Q: The target is a bacterial RusA family crossover junction endodeoxyribonuclease, and the binder is a nanobody.

Target sequence: MIWTDHSVIRGPMGGVLYPVCPVPAPRQVRSDKWKPRPMVQKYRAFRDHIRLLKPRVENGAEIIFYLPMPKSWSKKKKSEMDGQPHRQTPDLDNLAKSFLDSVFDSDAHFSALCLEKYWAKQGGIEVVNEQG

Starting nanobody: EVKLVESGGGLVQPGGSLRLSCAASGSKFILALMGWYRQTPGKQRDLVADISSRGYTAYGDSVKGRFTISRDNTKNTVYLQMNSLKPEDTAVYYCYGEYYSLERYWGQGTQVTVSS

Co-folded model of the target and the binder:
Amino acid sequence: MIWTDHSVIRGPMGGVLYPVCPVPAPRQVRSDKWKPRPMVQKYRAFRDHIRLLKPRVENGAEIIFYLPMPKSWSKKKKSEMDGQPHRQTPDLDNLAKSFLDSVFDSDAHFSALCLEKYWAKQGGIEVVNEQG
Amino acid sequence: EVKLVESGGGLVQPGGSLRLSCAASGSKFILALMGWYRQTPGKQRDLVADISSRGYTAYGDSVKGRFTISRDNTKNTVYLQMNSLKPEDTAVYYCYGEYYSLERYWGQGTQVTVSS
């Protein structure tokens, strides 16, 4: 039971946790229409999944991306990096673009957002909306 | 590699109080949401209370105003103070943790029985 018996799963920050691995926004080219590259196919599957989940993202929200640690890392490296800031590609802005474009069909009008990314054992996206 | 150990359960009269404790092993406790669920036979686990890594709390509707969750990060322990206990609070109480790794951990459970 990955999710509780409620429709809402709370993440480590106290927000709503979505069990979906973050995917960066790709730069699509015309050939992708006929033979999309794997990264474009992965993005489109992610977008469809997010649209089924319909996350609520308010102005001033915190959005936390949890990125799986590489399988190639040793057990010791994974233990050291688990929960630490993720400072590599994919870029934080590309993850945010992918997620926000998936949540909102067109323009998203935000004056403030907080974006964070962390290494984790599993992928996820957590949204913390402001309390009142 | 994370283990959650509950204590403090027992038998209490209606109107009484109990304090549950959950001690967590491992170095990443401060990076976790910690909480309590309860389960009666034949029913699913219900949220009682949780407290995020940043100290934000949430409570199930049936326990608001009677139960208080808190955490002590120096002792890697989360507490549930249960006041004004009712027979309906009788259940097995499970400690629960959601860590930044997005791994979920459950304790073995502790029985709370509220009987007149």
């Amino acid at each position: 039971m990955i999710w509780t018996d409620h429709s809402v799963i709370r993440g480590p920050m106290g927000g709503v946790l979505y069990p979906v691995c973050p995917v960066p926004a790709p730069r699509q080219v015309r050939s992708d229409k006929w033979k999309p590259r794997p990264m474009v196919q992965k993005y489109r599957a992610f977008r469809d999944h997010i649209r089924l989940l319909k996350p609520r993202v308010e102005n001033g929200a915190e959005i936390i991306f949890y990125l799986p640690m590489p399988k190639s890392w040793s057990k010791k490296k994974k233990s050291e990096m688990d929960g630490q800031p993720h400072r590599q590609t994919p870029d934080l802005d590309n993850l945010a673009k992918s997620f926000l474009d998936s949540v909102f069909d067109s323009d998203a009008h935000f004056s403030a957002l907080c974006l964070e990314k962390y290494w984790a054992k599993q992928g996820g996206i957590e949204v913390v909306n402001e309390q009142g | 590699e994370v283990k959650l150990v509950e204590s403090g359960g027992g038998l209490v009269q209606p109107g009484g109080s109990l304090r549950l404790s959950c001690a967590a092993s491992g170095s990443k406790f401060i990076l976790a949401l910690m909480g309590w669920y309860r389960q009666t036979p034949g029913k699913q686990r219900d949220l009682v209370a949780d407290i995020s890594s940043r100290g934000y709390t949430a409570y199930g509707d049936s326990v608001k105003g009677r139960f208080t969750i808190s955490r002590d990060n120096t002792k890697n322990t989360v507490y549930l103070q249960m006041n004004s206990l009712k027979p309906e609070d009788t259940a097995v109480y499970y400690c629960y943790g959601e860590y930044y790794s997005l791994e979920r951990y459950w304790g073995q459970g502790t029985q709370v029985t509220v009987s007149s």

How does this design sit on the target?

A: Every structure and binding outcome here is computed, not measured. Residues are numbered sequentially along each chain, without an antibody scheme.

The nanobody's three binding loops, the CDRs, gather around a target loop running from Arg10 to Met13. In CDR1, Leu33 lies against that loop. In CDR2, Asp50 forms a salt bridge with target Arg10, while Arg54 pairs with target Glu62 and Glu116. In CDR3, Tyr100 and Leu102 both touch target Pro12, and Ser101 and Glu103 engage target Lys121. Each round makes swaps in the best nanobody so far, the incumbent, and is judged against it.

Q: Does swapping Arg104 to His in CDR3 weaken or strengthen the predicted grip?

A: It weakens it greatly, leaving no reliably modelled binding position. Arg104 only grazes target Ile9 in the starting design, so its contacts don't explain why the shorter, mostly neutral histidine costs so much. The starting design stays.

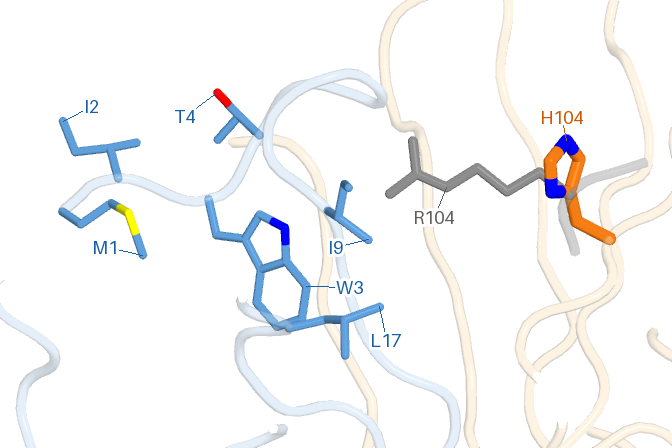
Arg104 to His, with the old side chain gray, the new one orange, and target residues including Trp3 and Ile9 blue. Each close-up shows one of several predicted models, with close polar atoms joined by dashes; a bond that most other predictions lack is treated as absent in the text.

Q: Tighter or looser after Asp50 to Ile in CDR2 and Ser101 to Trp in CDR3?

A: Far looser, by prediction, and the variant cannot be placed with confidence. Isoleucine has no charge to offer target Arg10, and tryptophan may be too bulky where the binder's backbone hydrogen-bonds to that of target Lys121. Either swap could be responsible.

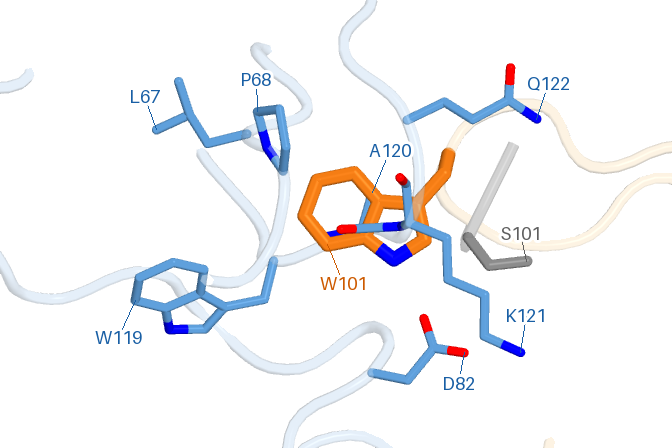
Ser101 to Trp, overlaid on the earlier design's pose, near target Asp82, Ala120 and Lys121.

Q: Would Glu98 to Trp in CDR3 hurt the grip?

A: No, predicted binding holds about steady. Glu98 rests against target Gly11 and Pro12. Tryptophan keeps both, reaches target Arg10 and Leu17, and hydrogen-bonds to the Arg10 backbone, while binder Tyr100 loses touch with Pro12. There seems to be room for a large ring, but the extra contacts bring no clear gain, so Glu98 stays.

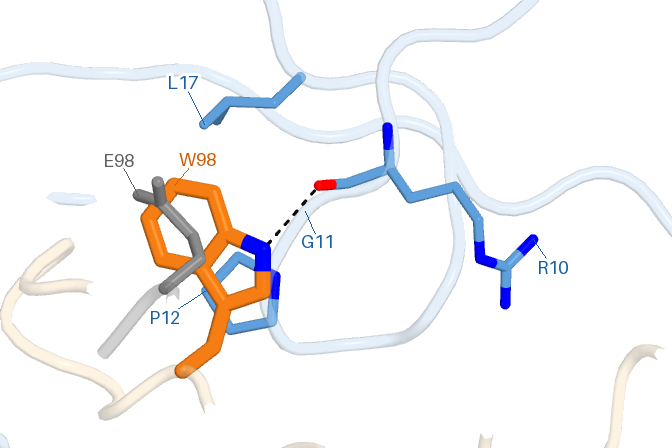
Glu98 to Trp beside target Arg10, Gly11, Pro12 and Leu17.

Q: Suppose I say Ser101 to Gly would impair recognition. True?

A: True, recognition is predicted to suffer. Glycine keeps the backbone hydrogen bond to target Lys121 but no longer nestles against that residue, and neighbouring Leu102 loses its backbone hydrogen bond to target Gln122. A new contact between binder Tyr56 and target Val128 doesn't compensate. Glycine's flexibility may loosen this part of CDR3.

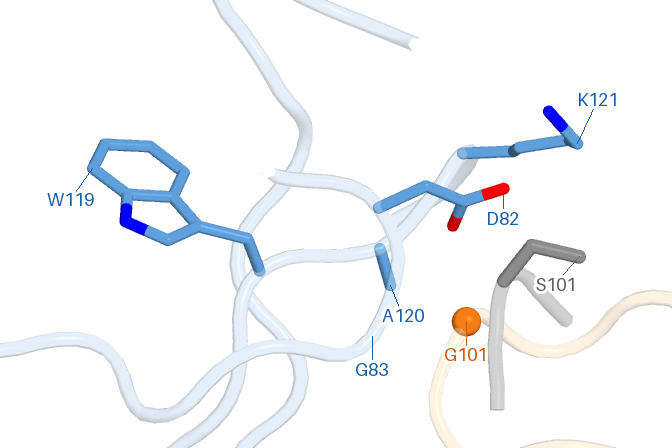
Ser101 to Gly with target Asp82, Ala120 and Lys121.

Q: What are Asp50 to Gly and Tyr100 to Ile likely to do to binding?

A: Likely diminish it sharply, with no dependable complex predicted. Glycine removes the partner for target Arg10. Isoleucine replaces a broad ring that spans target Pro12, Met13, Gly83 and Tyr118, and probably cannot cover the same surface. This round cannot separate the two effects.

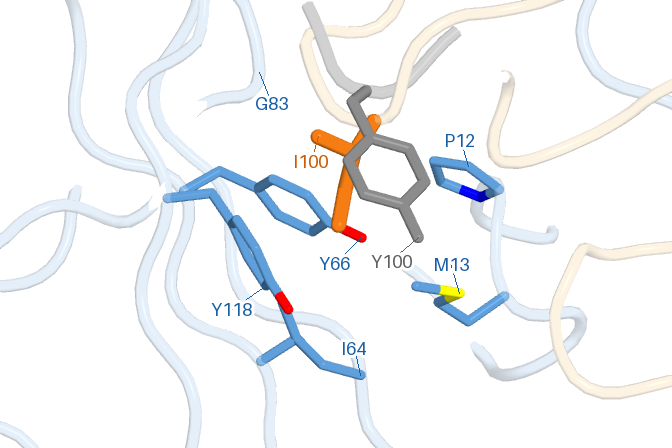
Tyr100 to Ile among target Pro12, Met13, Gly83 and Tyr118.

Q: Can you tell me whether Thr57 to Ile in CDR2 improves affinity?

A: Yes, predicted affinity improves, and this variant becomes the incumbent. The residue itself does little at the interface: threonine brushes target Arg10, and isoleucine brushes Arg10 and Gln131. Next door, however, binder Tyr56 gains a hydrogen bond to target Glu62 and a contact with Val128. The benefit may be indirect, through how CDR2 presents that neighbour.

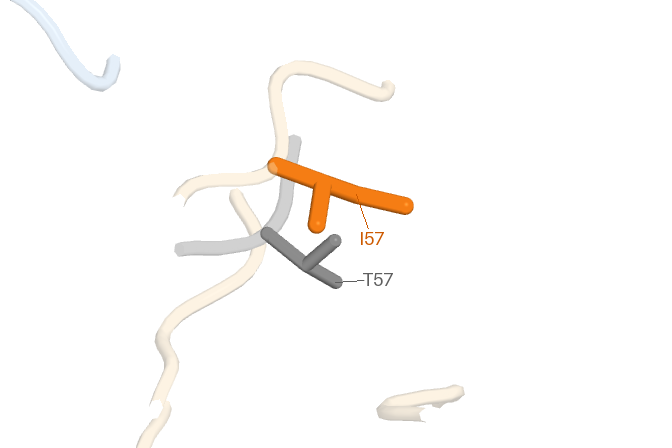
Thr57 to Ile, with no target residue near enough to be drawn.

Q: With Ile57 carried forward, does Tyr100 to Phe weaken or strengthen the grip?

A: It weakens the modelled grip. The ring still meets target Pro12, Met13 and Gly83, but the contact with target Tyr118 disappears. Phenylalanine lacks only the hydroxyl, which suggests that the tip of the tyrosine supplies useful reach toward that strand.

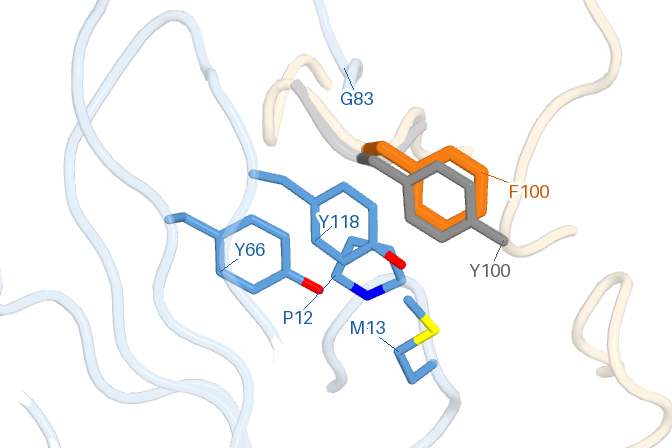
Tyr100 to Phe with target Pro12, Met13, Gly83 and Tyr118.

Q: Tighter or looser after Ser52 to Asn and Tyr56 to Glu, both in CDR2?

A: Looser, as computed. Asn52 gains a hydrogen bond to the backbone of target Met13, which serine only skims. But Glu56 gives up tyrosine's contacts with target Glu62 and Val128, and binder Arg54 loses its Met13 contact and its salt bridge to target Glu116. Repulsion between Glu56 and this acidic patch is plausible, though Asn52 may contribute too.

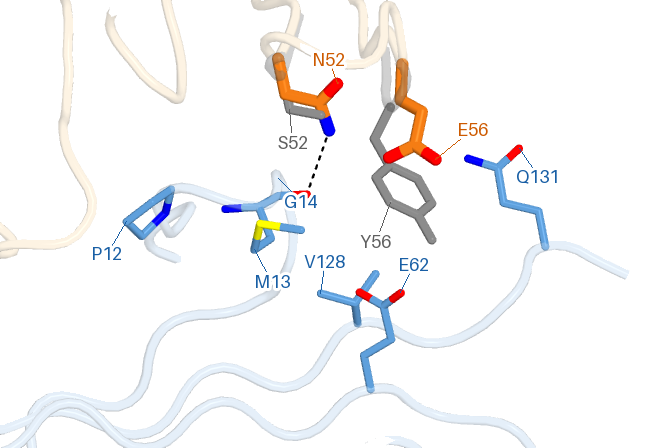
Tyr56 to Glu and Ser52 to Asn near target Met13, Glu62 and Val128.

Q: Would Gly55 to Ile in CDR2, together with Leu102 to Ile in CDR3, hurt the grip?

A: Yes, binding is predicted to weaken badly, and no trustworthy arrangement emerges. Gly55 makes no lasting target contact, but may allow a turn that isoleucine resists. Leu102 fits among target Pro12, Leu17, Tyr66 and Gln122, where branching closer to the backbone could spoil the fit. Neither explanation is tested alone.

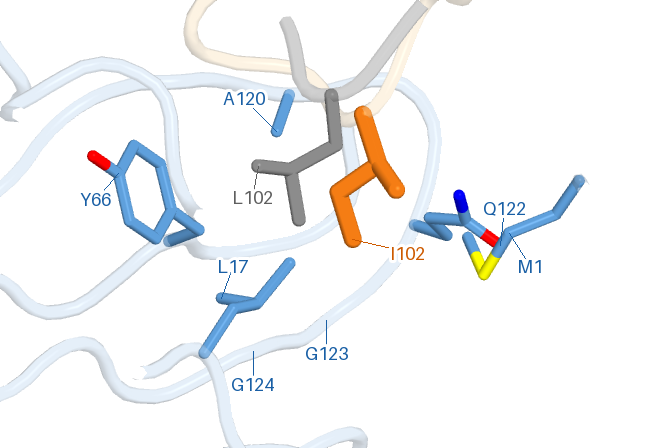
Leu102 to Ile, overlaid on the earlier design's pose, near target Leu17, Tyr66 and Gln122.

Q: Tyr100 to Met with Ser101 to Arg would impair recognition. True?

A: True, and severely, according to a prediction that cannot settle where the binder sits. Methionine lacks the flat ring lying against target Met13 and Tyr118. Arginine puts a long, positive side chain beside the backbone bond to target Lys121, itself positive. Lost shape, crowding or repulsion could each play a part.

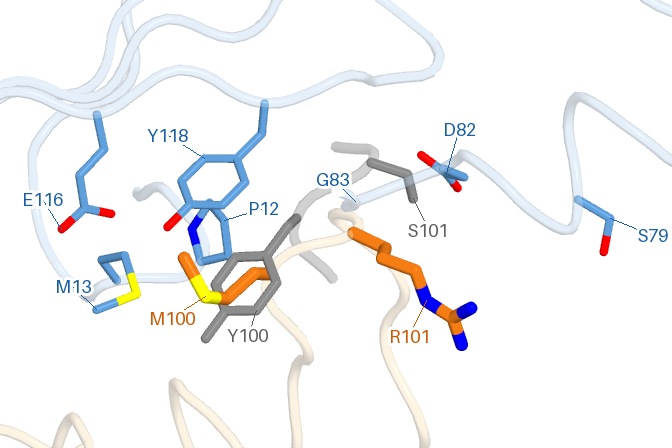
Tyr100 to Met and Ser101 to Arg with target Met13, Asp82 and Tyr118.

Q: What are Ala32 to Pro in CDR1 and Tyr56 to Arg in CDR2 likely to do?

A: Likely enhance binding, the prediction says, so both join Ile57 in the incumbent. Arg56 keeps the contact with target Val128 and replaces the hydrogen bond to Glu62 with a salt bridge. Pro32 touches target Pro12, as alanine does, and may stiffen CDR1.

Elsewhere, framework Tyr37 picks up target Val8 and binder Ser101 settles against target Asp82 and Ala120, although Tyr100 slips off Pro12. The charge pairing is an attractive explanation, but the gain belongs to the two swaps together.

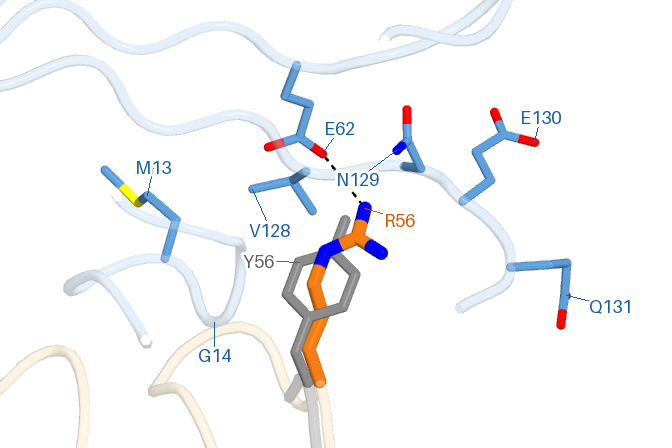
Tyr56 to Arg beside target Glu62, Val128 and Glu130.

Q: Do Tyr99 to Thr and Leu102 to Phe, both in CDR3, weaken or strengthen that incumbent's grip?

A: They weaken the predicted grip a great deal. Thr99 loses tyrosine's contact with target Gly83 and only skims Pro12, while Phe102 keeps all of leucine's partners. Binder Tyr37, Arg54 and Glu98 lose contact with target Val8, Met13 and Gly11, respectively. There are gains, including a salt bridge from Arg56 to target Glu130, but the scattered losses suggest a less favorable seating overall.

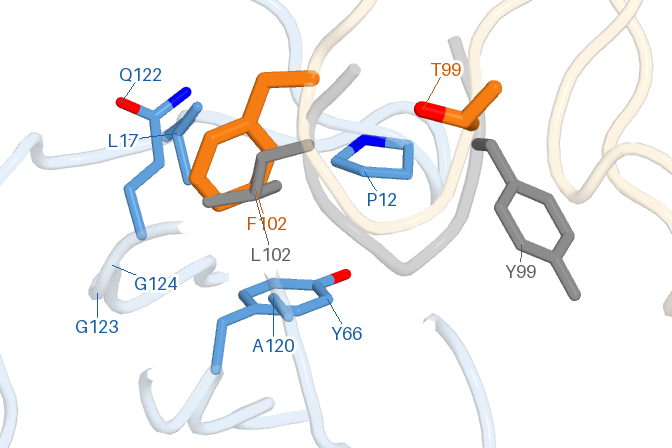
Leu102 to Phe and Tyr99 to Thr near target Pro12, Leu17 and Tyr66.

Q: Tighter or looser after Leu33 to Ala in CDR1 and Leu102 to Ile?

A: Much looser is the expectation, with no credible placement on the target. Both leucines touch target Pro12, so trimming one and reshaping the other may undermine the nonpolar contact around it. Ile102 again comes with a second swap, so its own share is unknown.

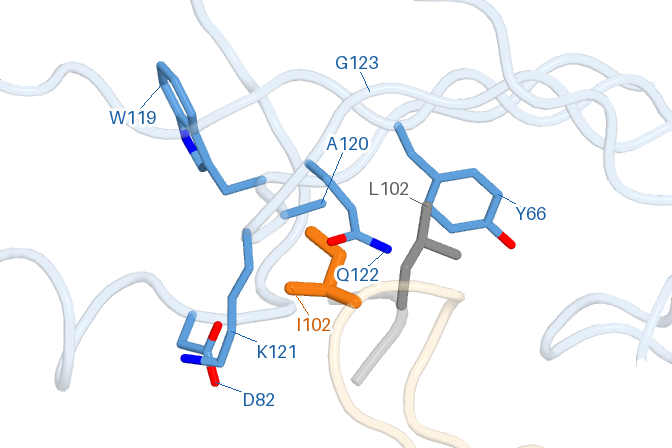
Leu102 to Ile, overlaid on the earlier design's pose, with target Tyr66, Lys121 and Gln122.

Q: Would Arg56 to Glu with Leu102 to Phe hurt the grip?

A: Yes, computed binding falls steeply, and the binder's position becomes uncertain. Glu56 would put a negative charge where arginine pairs with target Glu62. Phenylalanine adds bulk at the site lined by target Leu17 and Tyr66. Both residues appear in earlier unfavorable pairs, and both may contribute here.

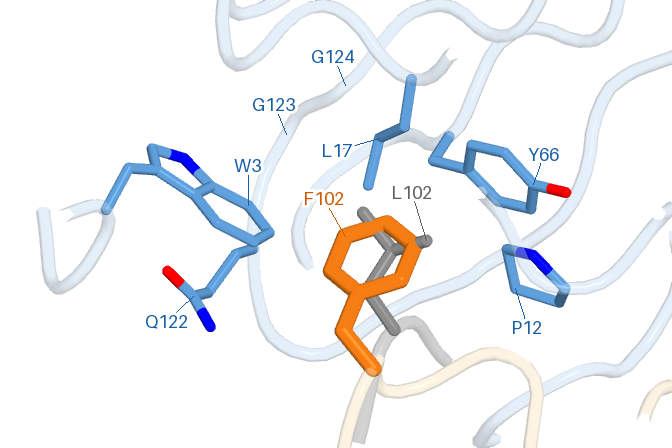
Leu102 to Phe among target Pro12, Leu17, Tyr66 and Gln122.

Q: Tyr100 to Phe plus Ser101 to Tyr would impair recognition. Is that true?

A: True, predicted recognition is far poorer, with no convincing complex. Phe100 is already unfavorable alone in an earlier incumbent. Ser101 now hydrogen-bonds to target Asp82 and sits close against Ala120 while keeping its backbone bond to Lys121, so a tyrosine ring may well crowd that space.

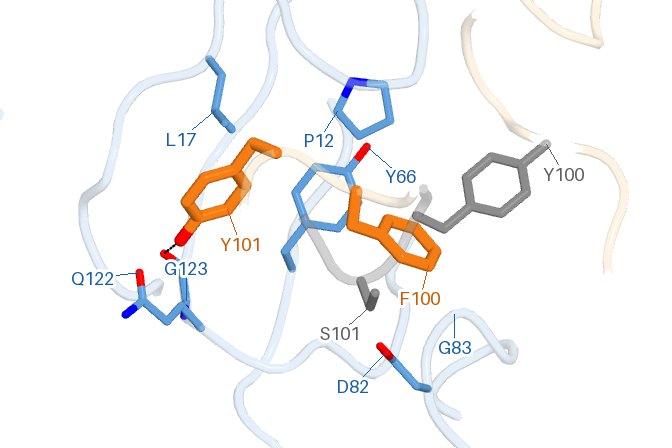
Tyr100 to Phe and Ser101 to Tyr near target Pro12, Asp82 and Gly83.

Q: What's the likely effect of Arg56 to Thr along with Tyr96 to Phe in CDR3?

A: A large drop in predicted binding. Short, neutral Thr56 loses target Glu62 and Val128, and Phe96 loses tyrosine's contact with target Val8. Binder Tyr37, Arg104 and Trp106 also let go of Val8, though Leu33 gains target Arg10. Two separate patches suffer, and neither swap can take the blame alone.

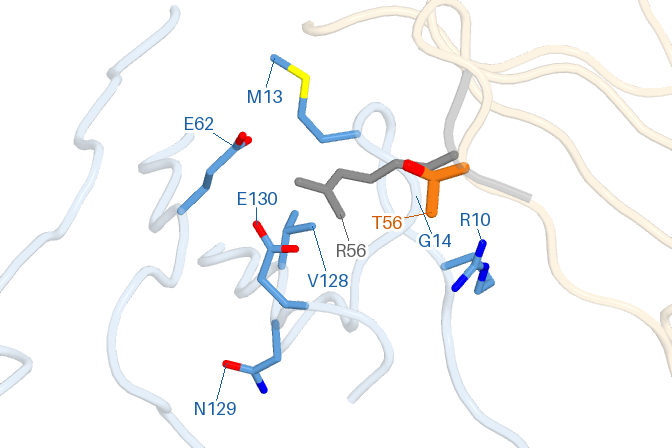
Arg56 to Thr with target Met13, Glu62 and Val128.

Q: I'd like to know whether Asp50 to Ala alone improves affinity.

A: No, expected affinity drops heavily. Alanine loses the salt bridge to target Arg10 and finds no stable contact in its place. Binder Tyr37, Arg104 and Trp106 come away from target Val8, while framework Gln44 and Arg45 meet target Thr4 and Trp3. This suggests that the Asp50 charge pair helps position the whole neighbouring stretch of the target.

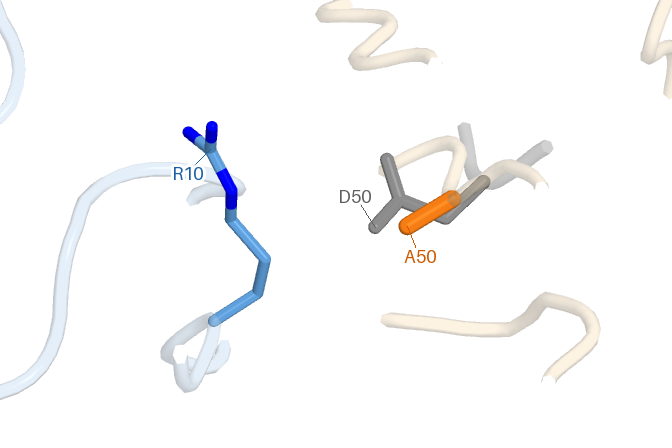
Asp50 to Ala beside target Arg10.

Q: Does Arg104 to His weaken or strengthen the grip of the present incumbent?

A: It greatly weakens the modelled grip here too. Arg104 now lies against target Val8 and hydrogen-bonds to its backbone. Histidine does neither, touching target Met1 instead. Arginine's reach may matter, though these contacts don't account for the same result in the starting design.

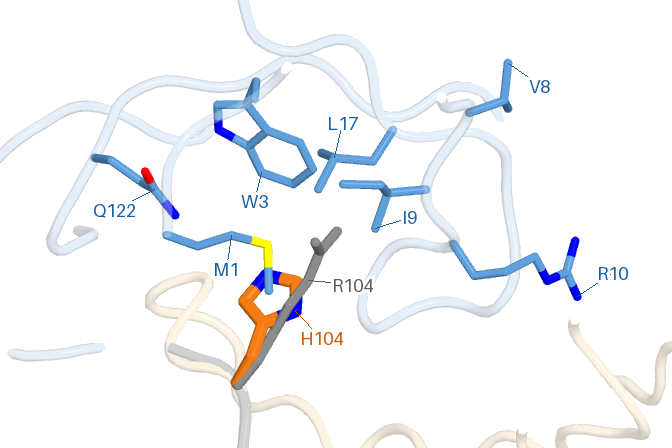
Arg104 to His near target Met1, Val8 and Ile9.

Q: Which design comes out best overall?

A: The one carrying Ala32 to Pro, Tyr56 to Arg and Thr57 to Ile. It is predicted to bind far better than the start, with a confidently modelled interface.

Final nanobody: EVKLVESGGGLVQPGGSLRLSCAASGSKFILPLMGWYRQTPGKQRDLVADISSRGRIAYGDSVKGRFTISRDNTKNTVYLQMNSLKPEDTAVYYCYGEYYSLERYWGQGTQVTVSS

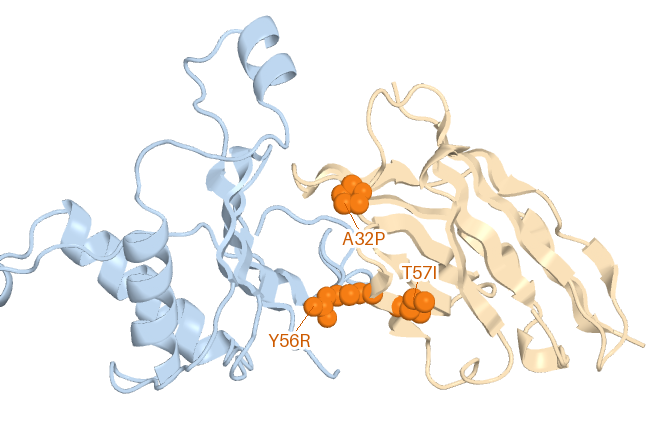
The whole final complex, with the target pale blue, the binder pale orange, and side chains that differ from the start as orange spheres.

Q: So what does this target want from a binder?

A: The predictions favor matched charges in CDR2: Asp50 for target Arg10, and Arg54 and Arg56 for the acidic patch around target Glu62 and Glu116. Ile57 appears to help indirectly, while Arg56 and Pro32 are supported as a pair.

In CDR3 they favor tyrosine at 100 to reach target Tyr118, a small polar serine at 101 beside target Asp82 and Lys121, and leucine at 102 against target Leu17 and Tyr66. Binder Pro32 and Leu33 give target Pro12 nonpolar cover, and binder Tyr37, Tyr96, Arg104 and Trp106 surround target Val8.

Single swaps argue against removing the Asp50 charge, the Tyr100 hydroxyl or the Ser101 side chain, and against histidine at 104. Paired swaps caution, less directly, against an acid at 56, bulk at 101 and reshaping Leu102. Position 98 tolerates tryptophan, but its added contacts bring no clear predicted benefit.